Researcher: The target is sigma 54 modulation protein YhbH: MQIQFNTDSHINGHQQLEKDVENQLLKALGRFDEHITRLEIHLGDENSHKSGQKDKRCLLEARLKNYQPIAVSDHAPSIQQAVTGAIDKLKRMLDGTLQRLGEIKK

The starting binder is a nanobody, numbered sequentially along its chain: EVQLVESGGGLVQPGRSLTLSCAASGFTIYNAELGWYRQAPGKQRELVAAIENELPDYADSVKGRFTISRDNAKNSIYLQMNSLRPEDTALYYCAAFEFRRFKTYWGQGTQVTVSS

Modeller: All structures and binding outcomes here are computed predictions, not measurements.

Researcher: Is the binder mutant F97Q a predicted gain, a loss, or neutral for binding?

Modeller: A large predicted loss. Phe97, in the binder's CDR3, rests against Arg57 and Ser73 on the target's strands. With glutamine there, the nanobody has no reliable placement on the target. A flexible polar amide is probably a poor substitute for the broad face of the ring.

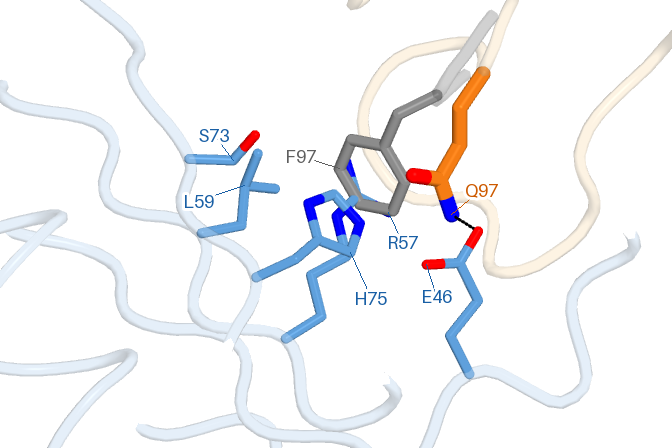
F97Q, with the old side chain gray, the new one orange, and target residues including Arg57 and Ser73 blue. Each close-up shows one of several predicted models, with close polar atoms joined by dashes; a bond that most other predictions lack is treated as absent in the text.

Researcher: If E33W/L55M were the only difference from the start, would binding remain the same?

Modeller: No, it is predicted to fall sharply. Glu33 in CDR1 forms salt bridges with target Arg57 and Lys89 and a hydrogen bond with target Ser73, while Leu55 in CDR2 touches target Met93. The mutant yields no convincing complex. Tryptophan removes the charge and adds bulk, but either replacement could be responsible.

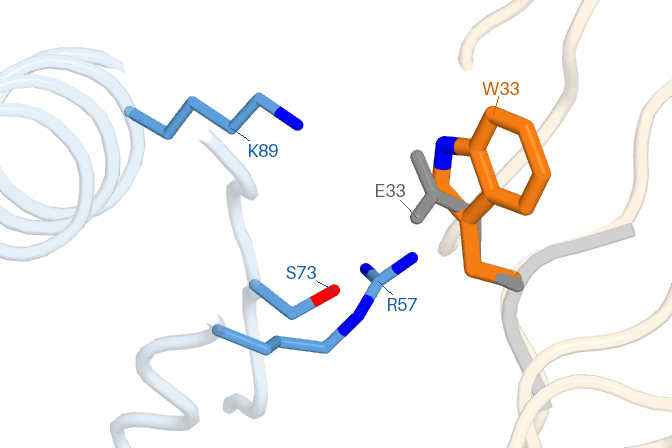
E33W, overlaid on the earlier design's pose, with target Arg57, Ser73 and Lys89.

Researcher: Is the nanobody a worse binder after F97Y/T104N?

Modeller: Yes, far worse in the prediction, and its position becomes uncertain. Tyrosine adds a hydroxyl to the ring lying against target Arg57 and Ser73. Asparagine replaces Thr104 in CDR3, which hydrogen-bonds to target Glu46. Both replacements look mild, and their effects cannot be separated.

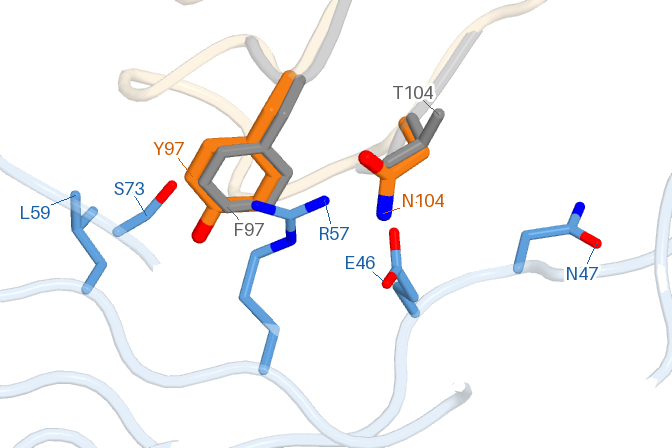
F97Y/T104N, overlaid on the earlier design's pose, with target Glu46, Arg57 and Ser73.

Researcher: How would you tag E33Q against the start: better, worse or tie?

Modeller: A predicted tie, so it is not carried forward. Binder Gln33 hydrogen-bonds to target Arg57, giving up glutamate's salt bridges and its bond to target Ser73. This suggests that a neutral polar side chain of similar shape can stand in for the charged one.

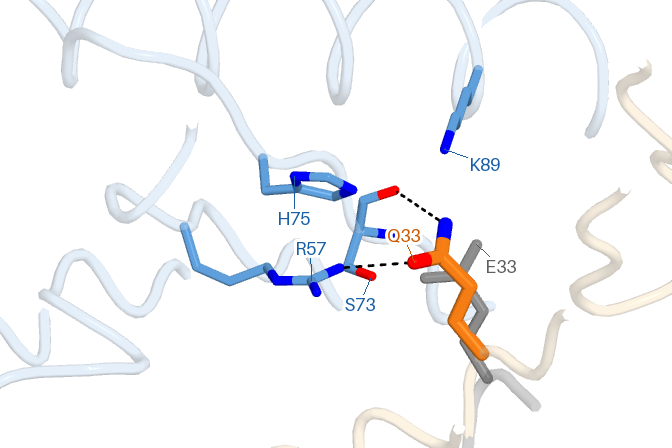
E33Q with target Arg57, Ser73, His75 and Lys89.

Researcher: Is the F99V/K103T mutant a stronger binder?

Modeller: No, it is predicted to be much weaker, with no dependable binding geometry. In CDR3, Phe99 covers Leu59 and Ala71 on the target's strands, whereas Lys103 has no consistent partner. Valine may be too short to cover that hydrophobic patch, although the other replacement could also matter.

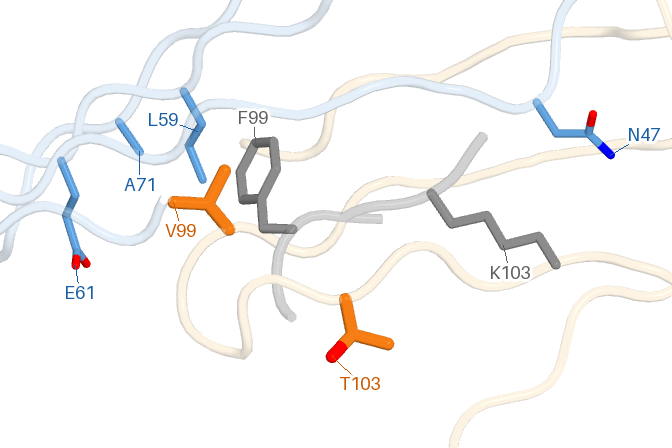
F99V/K103T with target Asn47, Leu59, Glu61 and Ala71.

Researcher: Would you label E33Q/F102M a gain, a loss, or neutral?

Modeller: A heavy loss in predicted binding. Phe102 in CDR3 lies across target His42, Gly44, Arg57 and Leu59, and the mutant cannot be placed with confidence. Since E33Q alone ties, F102M is the likely cause, at least in this combination. A flat ring may fill the space above the target's glycine better than a flexible methionine.

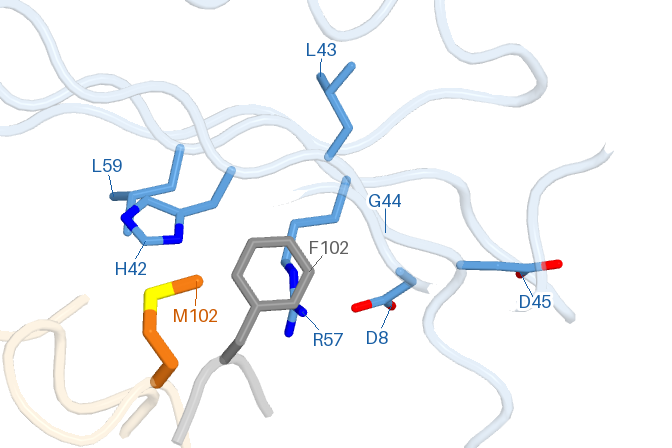
F102M with target residues including His42, Gly44, Arg57 and Leu59.

Researcher: With F97V as the only difference, would binding stay the same?

Modeller: No, it is expected to drop steeply. The binder loses its ring against target Arg57 and Ser73, and no clear bound arrangement emerges. Valine is nonpolar but short and branched, so hydrophobicity alone seems insufficient here.

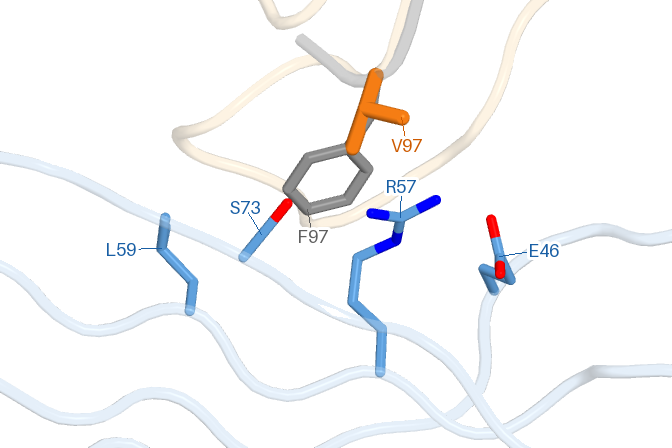
F97V, overlaid on the earlier design's pose, with target Arg57, Leu59 and Ser73.

Researcher: Does L55I/F97D make a worse binder than the best design so far?

Modeller: Yes, its computed binding is far worse, and the complex is poorly defined. Isoleucine reshapes the side chain that meets target Met93, and aspartate removes the ring beside target Arg57. An acid near arginine might look attractive, but the result fits a need for that ring, without clearing L55I.

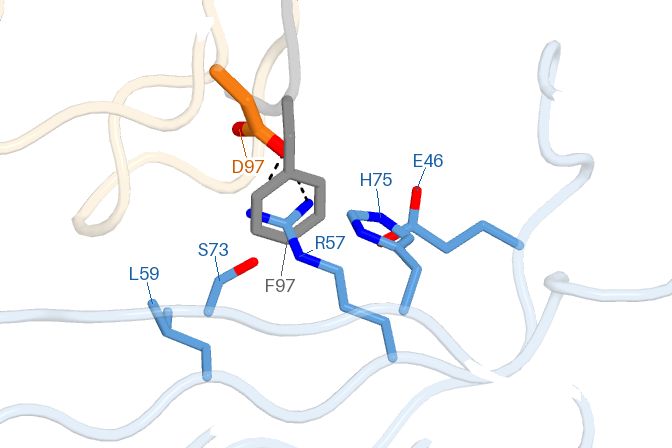
F97D with target residues including Glu46, Arg57 and Ser73.

Researcher: Better, worse or tie for E33A/N53D?

Modeller: Much worse, as modelled, with no trustworthy placement. Asn53 in CDR2 hydrogen-bonds to the backbone of target Ala71 and leans on target Met93. Aspartate lacks the amide's hydrogen-bond donor and brings charge near a nonpolar residue, while alanine removes binder Glu33's polar contacts. Either could hurt.

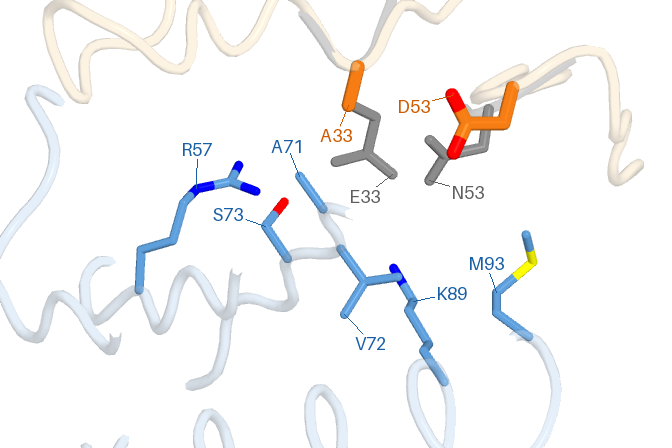
E33A/N53D, overlaid on the earlier design's pose, with target Arg57, Ala71, Lys89 and Met93.

Researcher: Does N53F/T104Y bind more strongly?

Modeller: No, the prediction is far weaker binding and an uncertain orientation. Small polar binder residues that hydrogen-bond to the target's Ala71 backbone and Glu46 give way to large aromatics. Crowding or lost hydrogen bonds at either site could explain it.

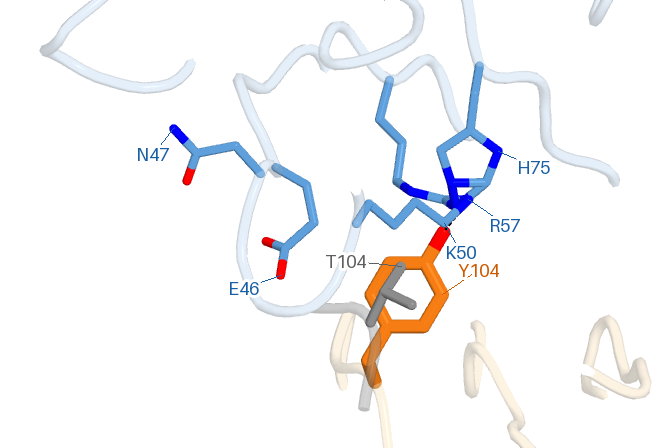
T104Y with target residues including Glu46, Asn47 and Lys50.

Researcher: Gain, loss or neutral for I29V/F99L?

Modeller: A large predicted loss, so the start remains the best design so far. Ile29 in CDR1 makes no lasting target contact, while binder Phe99 sits on target Leu59 and Ala71. The mutant has no credible docked position. Alongside F99V/K103T, this hints that the patch prefers a ring, though neither mutant isolates position 99.

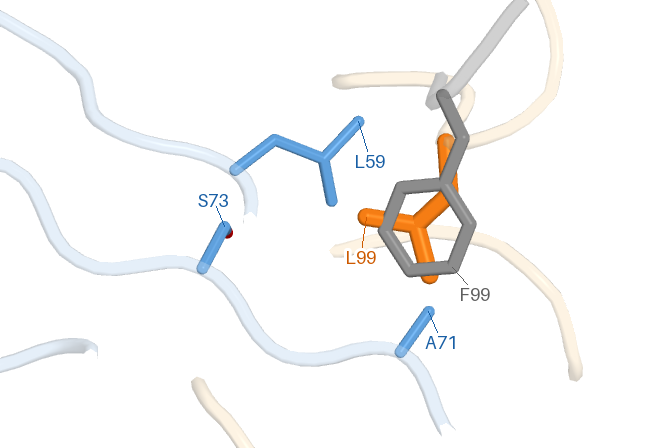
F99L with target Leu59, Ala71 and Ser73.

Researcher: If P56I/T104D were the only difference, would binding be unchanged?

Modeller: No, it is predicted to increase, and this becomes the best design so far. Binder Asp104 trades threonine's hydrogen bond to target Glu46 for a salt bridge with target Arg57, though it sits near Glu46's like charge. Ile56 in CDR2, like the proline before it, has no steady partner on the target.

Nearby, binder Glu54 gains contact with target Met93 and a salt bridge with target Arg100, and the hydrogen bond to target Ser73 passes from binder Glu33 to binder Glu52. Removing proline may let CDR2 settle differently, but neither replacement can take sole credit.

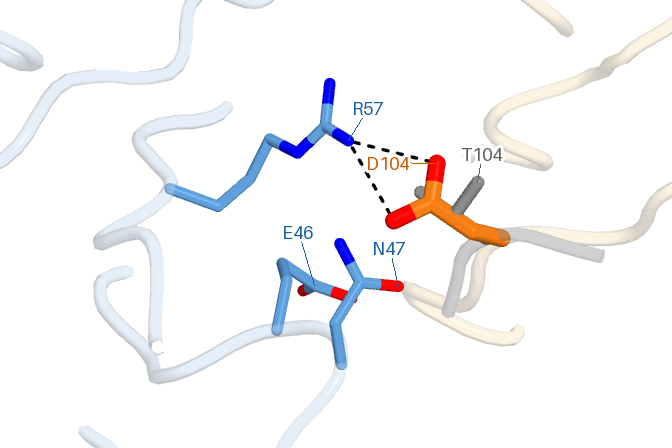
T104D with target Glu46, Asn47 and Arg57.

Researcher: Is that design a worse binder after F99H?

Modeller: No, it is predicted to bind better, and F99H is carried forward. Binder His99 lies against target Leu59 and Ala71, as phenylalanine does. Elsewhere, binder Glu52 now presses against target Ser73, and binder Asp57 forms a salt bridge with target Arg92. A smaller, more polar ring apparently suits the patch, though its unchanged partners do not explain the improvement.

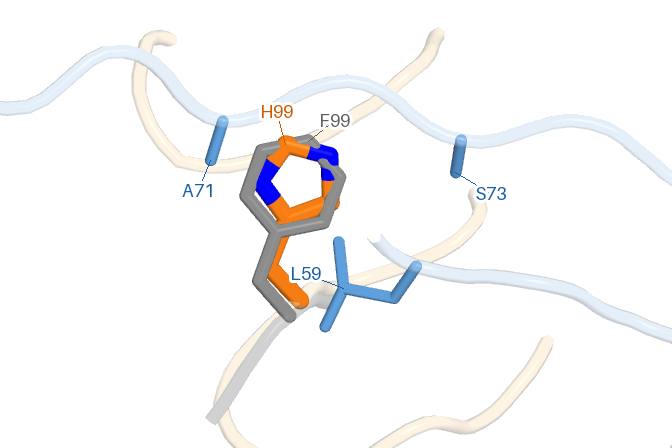
F99H with target Leu59, Ala71 and Ser73.

Researcher: Which tag fits adding N53T/D104T: better, worse or tie?

Modeller: Better, by prediction, making this the best design so far. Binder Thr53 still touches target Met93 but lacks asparagine's bond to the target's Ala71 backbone. Restoring binder Thr104 gives up the salt bridge with target Arg57 and recovers the hydrogen bond to target Glu46. Relief of repulsion there may help, although binder Glu33 now sits near the like charge of target Asp74. The contribution of each replacement is unresolved.

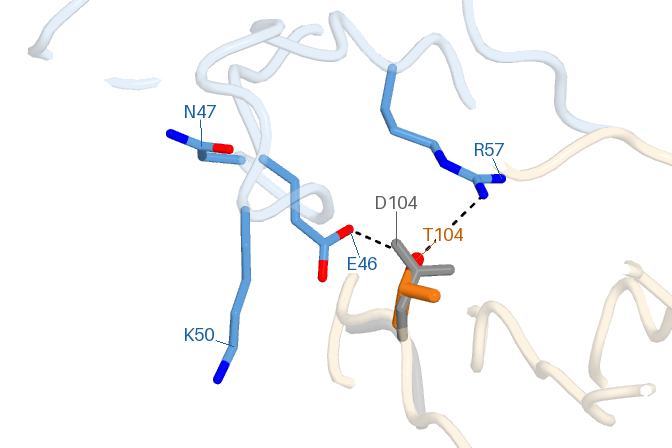
D104T with target Glu46, Asn47, Lys50 and Arg57.

Researcher: Is E33Y/T104H stronger than the best design so far?

Modeller: No, it is modelled as much weaker, without a well-defined complex. Rings replace binder Glu33, which pairs with target Arg57 and Lys89, and binder Thr104, which bonds to target Glu46. Since glutamine is tolerated at position 33 of the starting binder, bulk seems a likelier problem than lost charge alone.

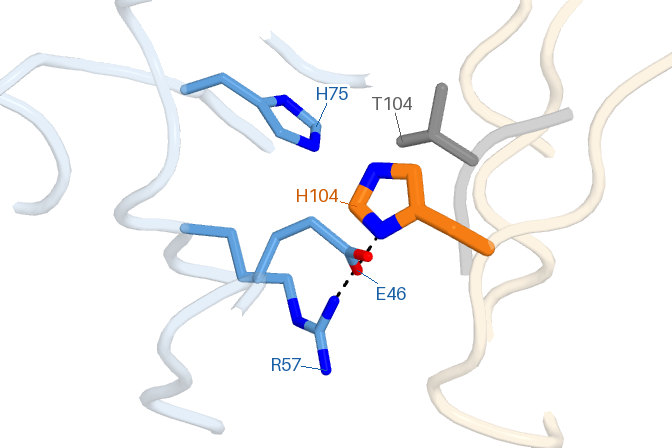
T104H with target Glu46, Arg57 and His75.

Researcher: Does K103Q/T104Y count as a gain, a loss, or neutral?

Modeller: A predicted loss, so it is not kept. Binder Lys103 only grazes target Glu46, and Gln103 just brushes target Asn47. Binder Tyr104 rests on Ser48 in a target loop, in place of threonine's hydrogen bond to target Glu46. Losing that bond is a plausible cause, though K103Q may contribute.

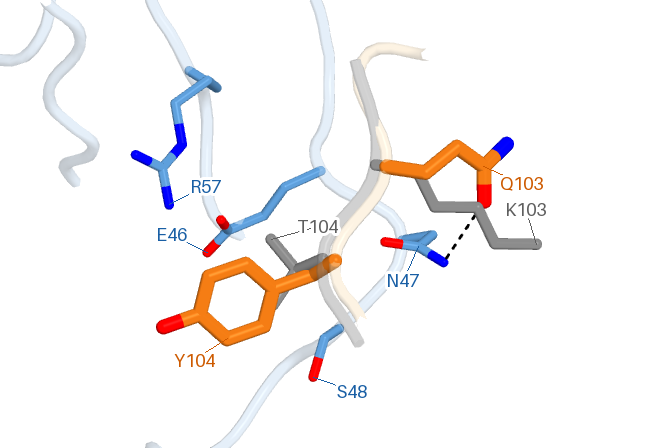
K103Q/T104Y with target Glu46, Asn47, Ser48 and Arg57.

Researcher: Which design ranks best overall?

Modeller: The one carrying N53T/P56I/F99H, with Thr104 restored. It is predicted to bind far better than the start, with moderate confidence in its interface.

Its sequence is: EVQLVESGGGLVQPGRSLTLSCAASGFTIYNAELGWYRQAPGKQRELVAAIETELIDYADSVKGRFTISRDNAKNSIYLQMNSLRPEDTALYYCAAFEHRRFKTYWGQGTQVTVSS

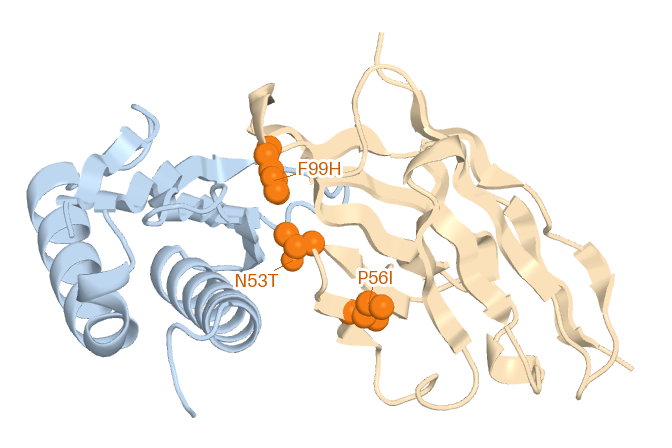
The final complex, with the target pale blue, the binder pale orange, and the N53T/P56I/F99H side chains as orange spheres.

Researcher: What does this target want from a binder?

Modeller: The predictions favor flat CDR3 rings against the target's strands: binder Phe97 on Arg57 and Ser73, binder His99 on Leu59 and Ala71, and binder Phe102 across His42, Gly44, Arg57 and Leu59. Beside them, they favor a small hydrogen-bonding residue, binder Thr104, facing target Glu46.

Along the target's helical surface, binder Thr53, Glu54 and Leu55 gather around target Met93. Acids meet the surrounding positive charges, with binder Glu52, Glu54 and Asp57 pairing with target Lys89, Arg100 and Arg92, respectively. Isoleucine at binder position 56 accompanies this arrangement, perhaps by shaping the loop. Binder Glu33 reaches target Arg57 and Lys89, though glutamine serves about as well in the starting design.

The predictions argue most directly against replacing binder Phe97 with a smaller, nonaromatic residue. Less certainly, because the evidence comes from paired replacements, they disfavor losing the rings at binder positions 99 and 102, or placing bulky rings at 33, 53 and 104.